A surface rich in carboxylates is awkward to bind: its charged groups are well solvated, and a partner must repay any water it displaces. The site on the cysteine-rich CPCC domain-containing protein from Listeria booriae posed this problem, with aspartates and glutamates scattered around a few nonpolar side chains.

Target sequence: MEREKALSQISKFQVEKLSPEERESLILDWWGIDEDDIEYMRLPIELREEVKSCDSPRSNVMNVKYNPLLVEAVKHQYIGVKNSYLANYLSSLLGRKIDVIGDEDVLLECFCCHYLTIKERGNYEICAVCGWEDDGSNNKEIYSNANHMTLSEGQFNFQKKHHSMKTMDLETSLKIREKYFWLNSMQ

Starting minibinder, 67 residues: MEELEERLAQPNPTPEQRQENADLAAEYGIPPDITRHIARRAARFARRGKKKRALKFLRVRLRAAAR

Predicted starting complex, target first:
């Protein structure tokens, strides 16, 4: 299965499982997208017009007309995720072996945790693994205004968090790390 | 509300400014955890030089979060 098709199917399943509260939060977070966003250009034209002309959704957030926006929002969360992860997840959902093929996203190292999670250096993207906001600096001593600490402090907190996490929080953290390439595991 | 929107569109608020903004948001009935979520996303748009995008996001989210 091509990566793009796998992402579309996974995102559709995820959208169907969203609670009303989760649907509303995602819809509202993404309601401000415009022509500068590729996700906006992928929306059905009637939904694009509603997003452009209305300050808020005109219908109940459970209305299926918002599903294309939610699908784009969820697909965005899978940027940089390994094909092997997608294959395992999709195989579990469909109850049969599914291989995922195609080019994976070429991402940059997060300077805090060293997972490959950053699309564009210095664009204040938030690392999906450790939460570090990438201001472009690899200097351990410089205070990061966006992160309210130095890079060295962020790196230490990441190492310490893994060591001191509760079992349930640790399992969740390990599952997030499985999604992404780590710098030393790059093939 | 327009004042809160302009305040939250700041790219690098000080800790004092963040507390003042949270206090102002509370006057509109917005819970602190929701304010923190909104503020972080808006400030990130502003740090990327996208103040117009930040203000659009804030208008949407603040109205939905207020009572």
């Amino acid at each position: 299965m091509e990566r793009e098709k796998a992402l579309s199917q996974i995102s559709k399943f995820q959208v169907e499982k969203l609670s009303p509260e989760e649907r509303e939060s995602l819809i509202l977070d993404w309601w401000g997208i415009d022509e500068d966003d590729i996700e906006y250009m992928r929306l059905p034209i009637e939904l694009r017009e509603e997003v452009k002309s209305c300050d808020s959704p005109r219908s109940n957030v459970m209305n299926v007309k918002y599903n294309p926006l939610l699908v784009e929002a969820v697909k965005h969360q899978y940027i940089g995720v390994k094909n092997s992860y997608l294959a395992n997840y999709l195989s579990s959902l469909l109850g049969r072996k599914i291989d995922v093929i195609g080019d994976e996203d070429v991402l940059l190292e997060c300077f805090c945790c060293h997972y490959l999670t950053i699309k564009e250096r210095g664009n204040y993207e938030i690392c999906a693994v450790c939460g570090w906001e990438d201001d472009g600096s690899n200097n351990k001593e410089i205070y990061s205004n966006a992160n309210h600490m130095t890079l060295s402090e962020g790196q230490f907190n990441f190492q310490k968090k893994h060591h001191s996490m509760k079992t349930m929080d640790l399992e969740t953290s390990l599952k997030i790390r499985e999604k992404y390439f780590w710098l030393n595991s790059m093939q | 509300m327009e004042e809160l929107e302009e305040r939250l569109a700041q790219p690098n608020p000080t800790p004092e400014q963040r507390q003042e903004n949270a206090d102002l948001a509370a006057e509109y009935g917005i819970p602190p955890d929701i304010t923190r979520h909104i503020a972080r996303r808006a400030a990130r748009f502003a740090r990327r030089g996208k103040k117009k995008r930040a203000l659009k996001f804030l208008r949407v989210r603040l109205r939905a979060a207020a009572r």

All structures here were predicted, and the binding outcomes were computed from their interfaces rather than measured.

In the starting model, binder helix 3 reached target N123, Y124 and E133, while helix 4 lay along target L28 to D37 and extended to target D55. Both helices touched target D29. Each mutant was made from the best design so far, called the parent.

## Mutant 1: R18N

Binder R18, in helix 2, rested against target H148 and hydrogen-bonded to it. The R18N mutant's affinity was estimated to be close to the parent's. N18 made no lasting contact, suggesting that this outlying interaction contributed little. The parent was kept.

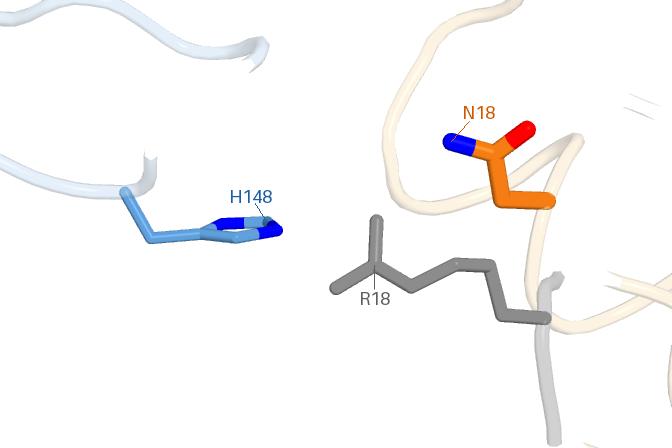
R18N near target H148, with the old side chain gray, the new one orange and the target's residues blue. These views use one predicted model apiece and draw its polar contacts as dashes; the text goes by what most predictions agree on, which may be fewer bonds.

## Mutant 2: R47K/R53F

Binder R47, in helix 3, touched target Y124 and A146 and formed a salt bridge with E133. Binder R53, in helix 4, lay against target G32 and I33, hydrogen-bonded to the G32 backbone and paired with D37. Carrying both edits, the binder was predicted to bind far worse than the parent. It could not be placed reliably and was dropped. Phenylalanine supplies neither the charge nor the hydrogen bond of R53, a plausible cause, although R47K may have contributed.

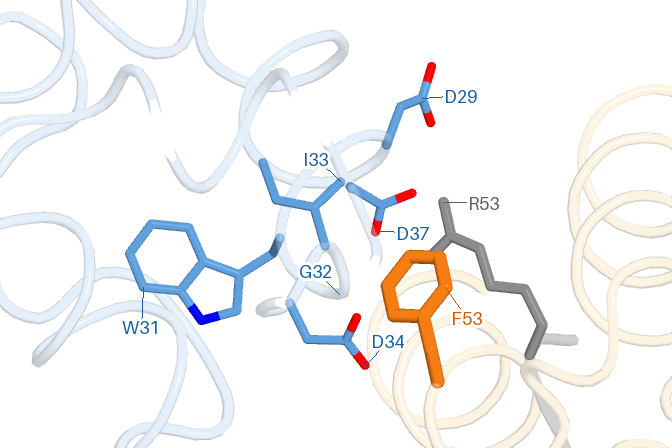
R53F with target G32, I33 and D37.

## Mutant 3: R41G/K56L

Binder R41, in helix 3, leaned on target D29, and binder K56, in helix 4, on target G32. This mutant fell far short of the parent in modelled binding and was discarded. No dependable binding geometry emerged. Glycine may have loosened the helix, or leucine may have suited the polar surroundings less well than lysine.

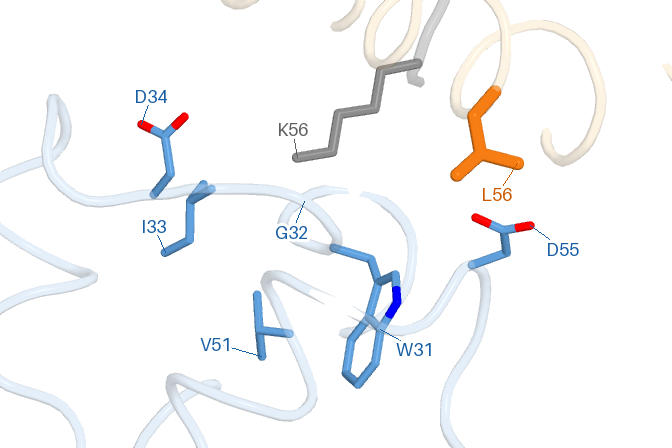
K56L with target W31, G32, V51 and D55.

## Mutant 4: R47E/R53L

These edits replaced the binder arginines paired with target E133 and D37, respectively. After R47E/R53L, predicted affinity was far lower, and the parent stayed. The binder's placement was uncertain. Removing two salt bridges and putting a carboxylate near target E133 could explain the loss, though neither edit was tested alone.

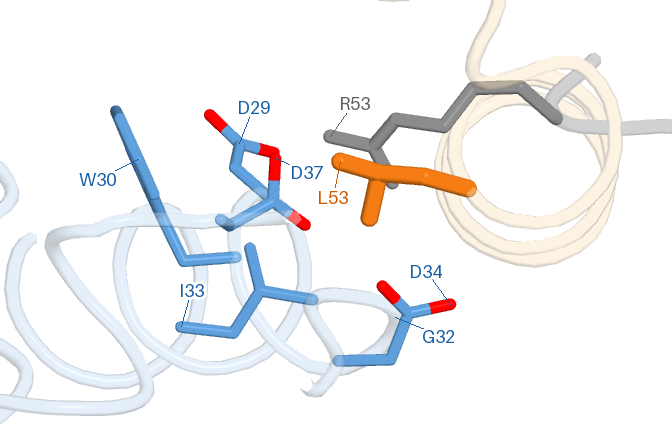
R53L with target G32, I33, D34 and D37.

## Mutant 5: R40E/R61S

Binder R40, in helix 3, grazed target I126 and E133. Binder R61, in helix 4, covered target L28 and D29 and formed a salt bridge with the latter. The mutant's estimated affinity was near the parent's, and it was not adopted.

E40 had no stable partner, and S61 only brushed target L28. Binder R41 took over the bridge to target D29, while binder R53 and K56 gained hydrogen bonds to the target backbone. These gains may have offset the losses, which included contacts from binder R18 and H37.

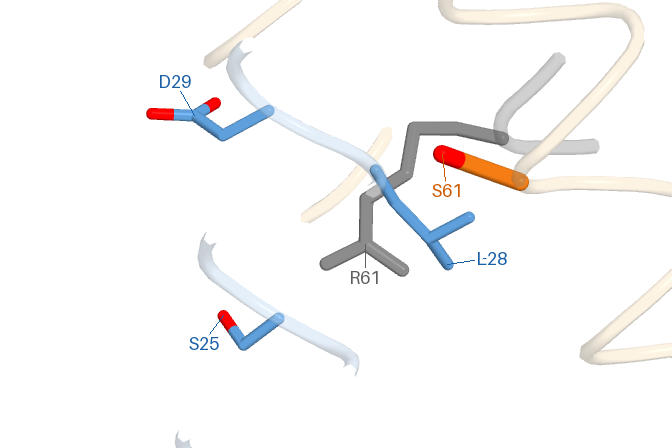
R61S with target S25, L28 and D29.

## Mutant 6: H37R/R41E

Both helix 3 residues met target D29, binder H37 through a hydrogen bond and R41 through packing. With H37R/R41E, the binder was expected to bind better, and it became the parent.

Neither new side chain held a steady target contact in this model. Instead, binder R40 replaced R47 as the salt-bridge partner of target E133, binder R47 hydrogen-bonded to the side chain and backbone of target N123, and binder R18 left target H148. The benefit may have come from helix 3 settling differently, but could not be assigned to either edit.

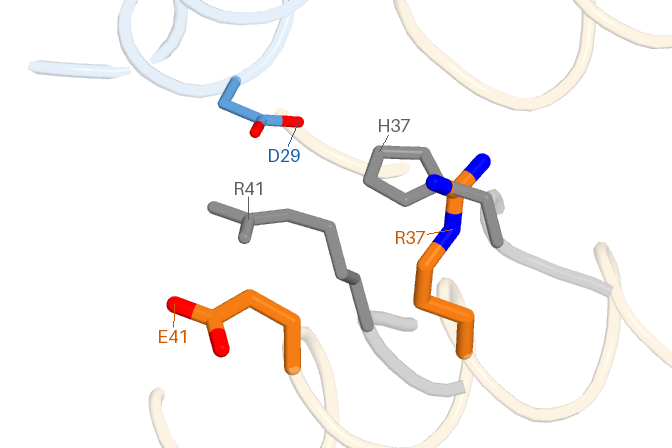
H37R/R41E with target D29.

## Mutant 7: A64D

Binder A64, in helix 4, made only glancing contact with target L28. A64D underperformed the parent in computed binding and was set aside. D64 sat against target L28 and close to target E24, and binder K52 lost a salt bridge to target E35. Repulsion between carboxylates and the cost of holding a charge against leucine were likely reasons.

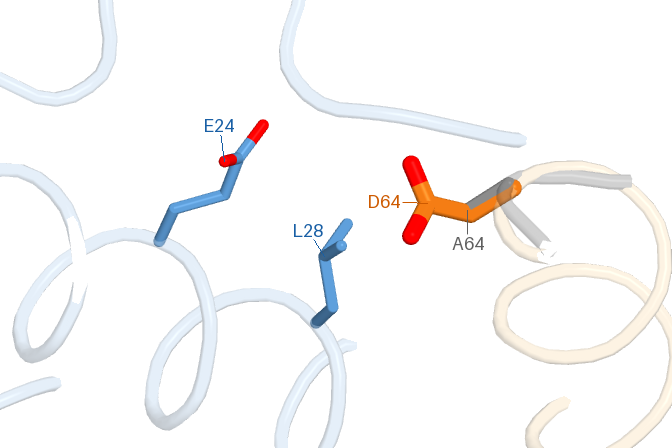
A64D with target E24 and L28.

## Mutant 8: D33E/R48K

In helix 3, binder D33 had no regular target partner, while R48 lay against target E120 in a salt bridge. After D33E/R48K, predicted affinity was higher, and both edits were carried forward. E33 remained unpaired and K48 kept the bridge, so the contacts did not explain the gain. Glutamate's greater helix propensity was one possibility.

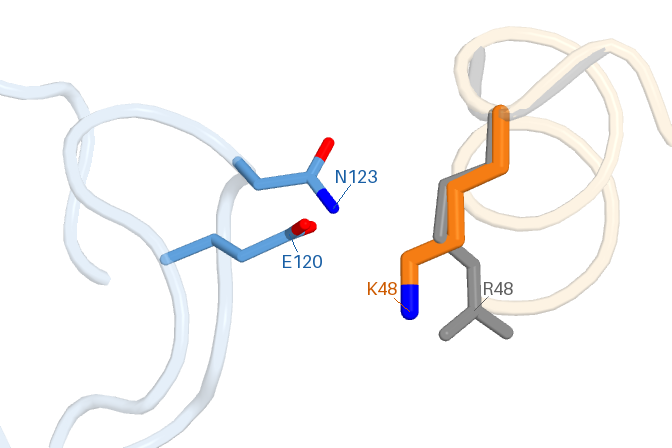
R48K with target E120 and N123.

## Mutant 9: R44N

Binder R44, in helix 3, touched target N123 and E125 and hydrogen-bonded to the Y124 backbone. Affinity with R44N was estimated to be about that of the parent, which was retained. N44 touched only target N123, implying that arginine's reach and charge were dispensable here.

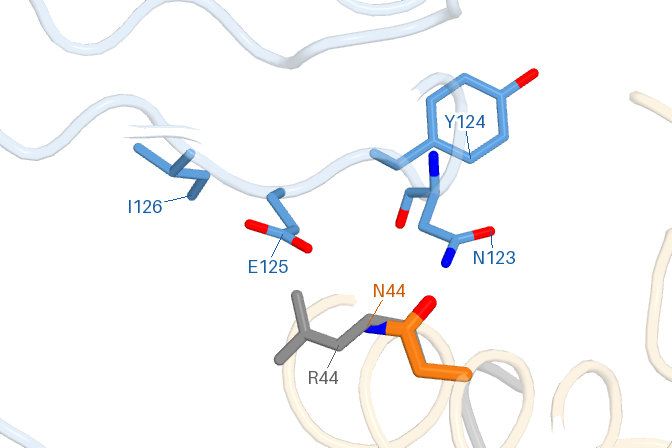
R44N with target N123, Y124 and E125.

## Mutant 10: R44L/K56D

Binder R44 contacted target N123 to E125. Binder K56 lay over target W31 and G32, donating hydrogen bonds to the backbone of W31 and V51. Carrying R44L/K56D, the binder was predicted to bind far worse and was rejected. It had no trustworthy pose. Since R44N had been tolerated, K56D was the likelier cause: aspartate cannot donate those bonds and brings negative charge to an acidic surface. A penalty from L44 remained possible.

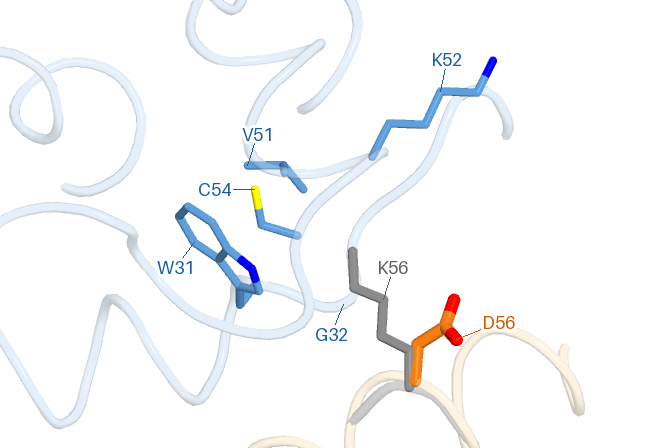
K56D laid onto the parent's pose, with target W31, G32 and V51.

## Mutant 11: A43S

Binder A43, in helix 3, did not consistently touch the target. A43S matched the parent in modelled binding and was not kept. S43 also lacked a partner. Binder R36 gained bonds to target E133 and the A146 backbone while binder K48 lost its bridge to target E120, perhaps an even trade.

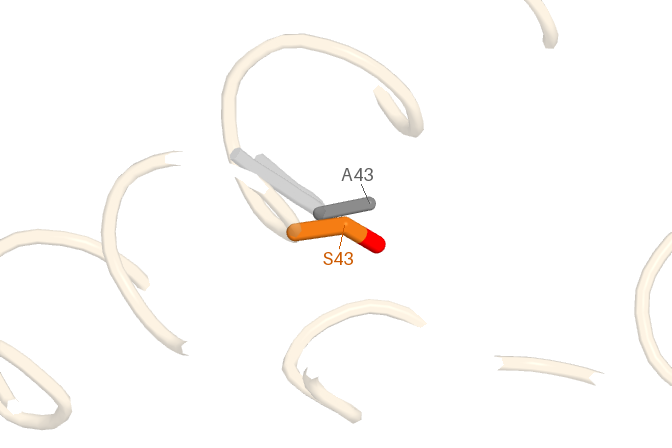
A43S, with no target residue close enough to draw.

## Mutant 12: R61W

Binder R61 still rested on target L28 and D29, pairing with the aspartate. After R61W, computed affinity was higher, and this mutant became the parent. W61 spread across target S25, L28 and D29 and hydrogen-bonded to D29, while binder R63 gained a salt bridge to target D55. The indole probably helped by covering more of the target helix while still offering the carboxylate a donor.

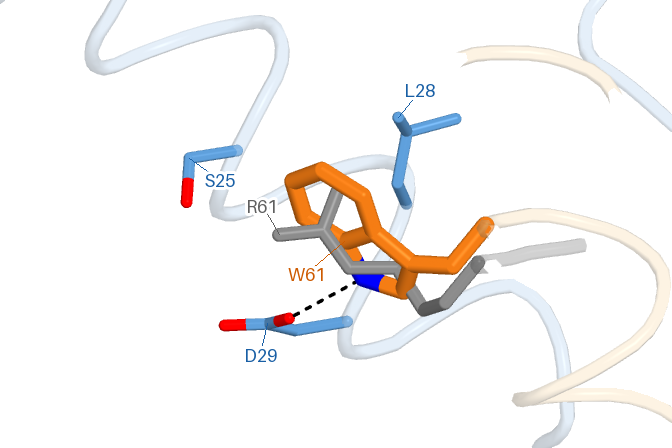
R61W with target S25, L28 and D29.

## Mutant 13: K52R/F57R

In helix 4, binder K52 paired with target D34, and binder F57 lay against target D29. The mutant's affinity was estimated to be far below the parent's, and it was dropped. Its contacts could not be established. K52R preserved charge, so loss of the aromatic ring seemed the likelier cause, though this was not isolated.

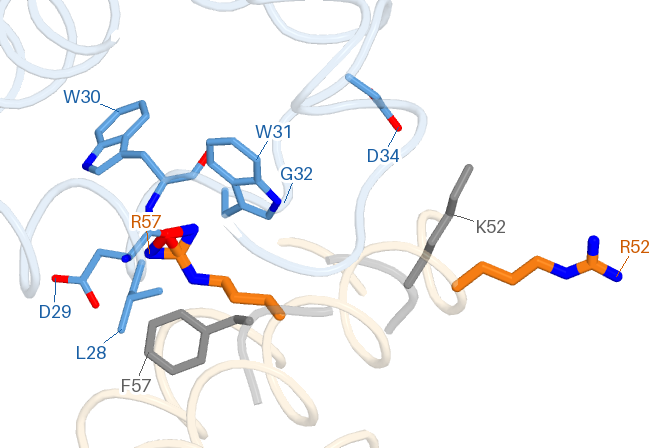
K52R/F57R with target L28, D29 and D34.

## Mutant 14: V60L

Binder V60, in helix 4, sat on target L28 and W31. With V60L, the binder was expected to bind like the parent, which stayed. L60 kept both contacts and reached target S56. At target D55, binder K56 gained packing, R59 lost packing and R63 lost its bridge. The nonpolar patch apparently accepted either aliphatic side chain.

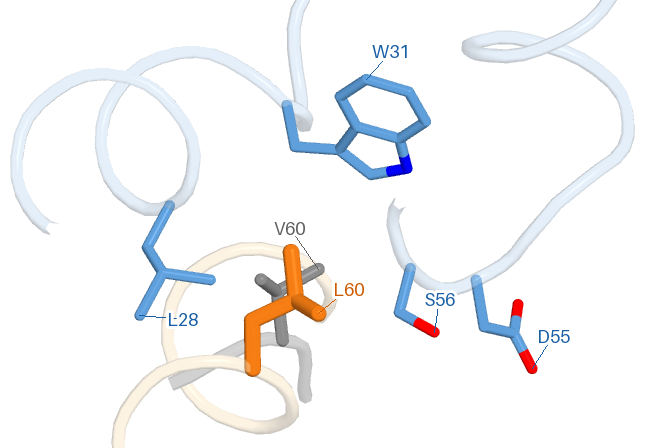
V60L with target L28, W31, D55 and S56.

## Mutant 15: R63K

Binder R63, in helix 4, lay against target D55 in a salt bridge. R63K was about level with the parent in predicted binding and was not adopted. K63 merely skimmed target S56. The lost bridge may have been redundant, since binder R59 also reached target D55 in the parent.

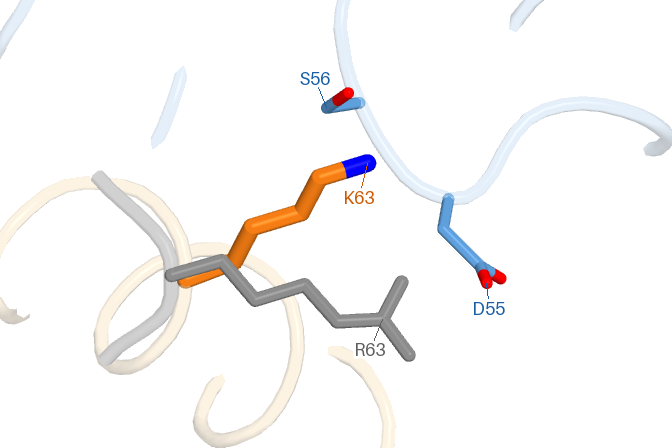
R63K with target D55 and S56.

## Mutant 16: R40Y

Binder R40 touched target I126 and paired with target E133. After R40Y, modelled affinity was essentially unchanged, and the parent was kept. Y40 stayed on target I126 and hydrogen-bonded to E133. Binder R44 shifted onto target Y124, I126 and E133, while binder R47 lost its hydrogen bonds to target N123. These exchanges seemed to balance.

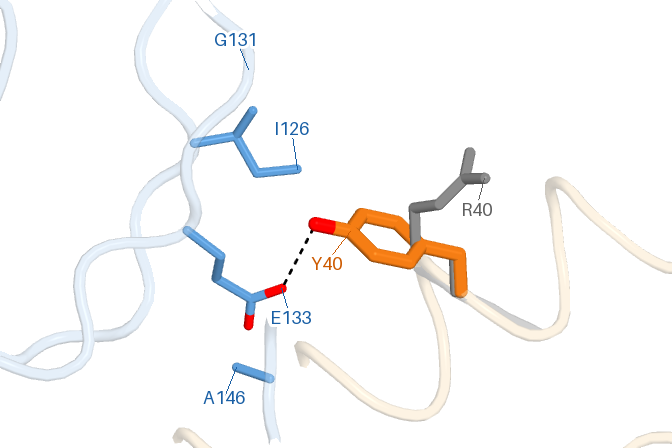
R40Y with target I126 and E133, the parent laid onto the mutant's pose.

## The final design

The best design was mutant 12, carrying D33E/H37R/R41E/R48K/R61W. It was predicted to bind far better than the starting design, through a confidently modelled interface. In that model, binder R37 formed a salt bridge with target D29, and binder K50 with target D37.

Final sequence: MEELEERLAQPNPTPEQRQENADLAAEYGIPPEITRRIAREAARFARKGKKKRALKFLRVWLRAAAR

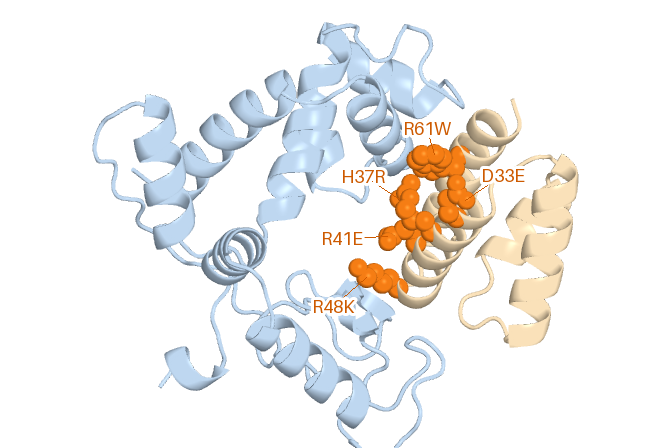
The final complex, with the target pale blue, the binder pale orange and side chains that differ from the start as orange spheres.

## What this target wants

The predictions favored a small nonpolar core on binder helix 4, surrounded by basic side chains. The core comprised F57 against target D29, valine or leucine at binder position 60 over target L28 and W31, and W61 providing both breadth and a hydrogen bond. R61W was the only improvement traced to a single edit.

Around it, they favored long, positive hydrogen-bond donors: binder R47 at target N123, binder R53 at target D37, and binder K56 at the target backbone near W31 and V51. Every mutant that altered one of these, or binder F57, had far weaker predicted binding, although all were double edits. On helix 3, R37 with E41 and E33 with K48 were favored as pairs. Binder positions 18, 40, 43, 44 and 63 each tolerated a substitution.

The models argued against a carboxylate at binder position 64, and probably at 47 and 56. Yet more positive charge was not always better: beside target L28 and D29, they preferred designs with aromatic rings at binder positions 57 and 61 to those with arginine.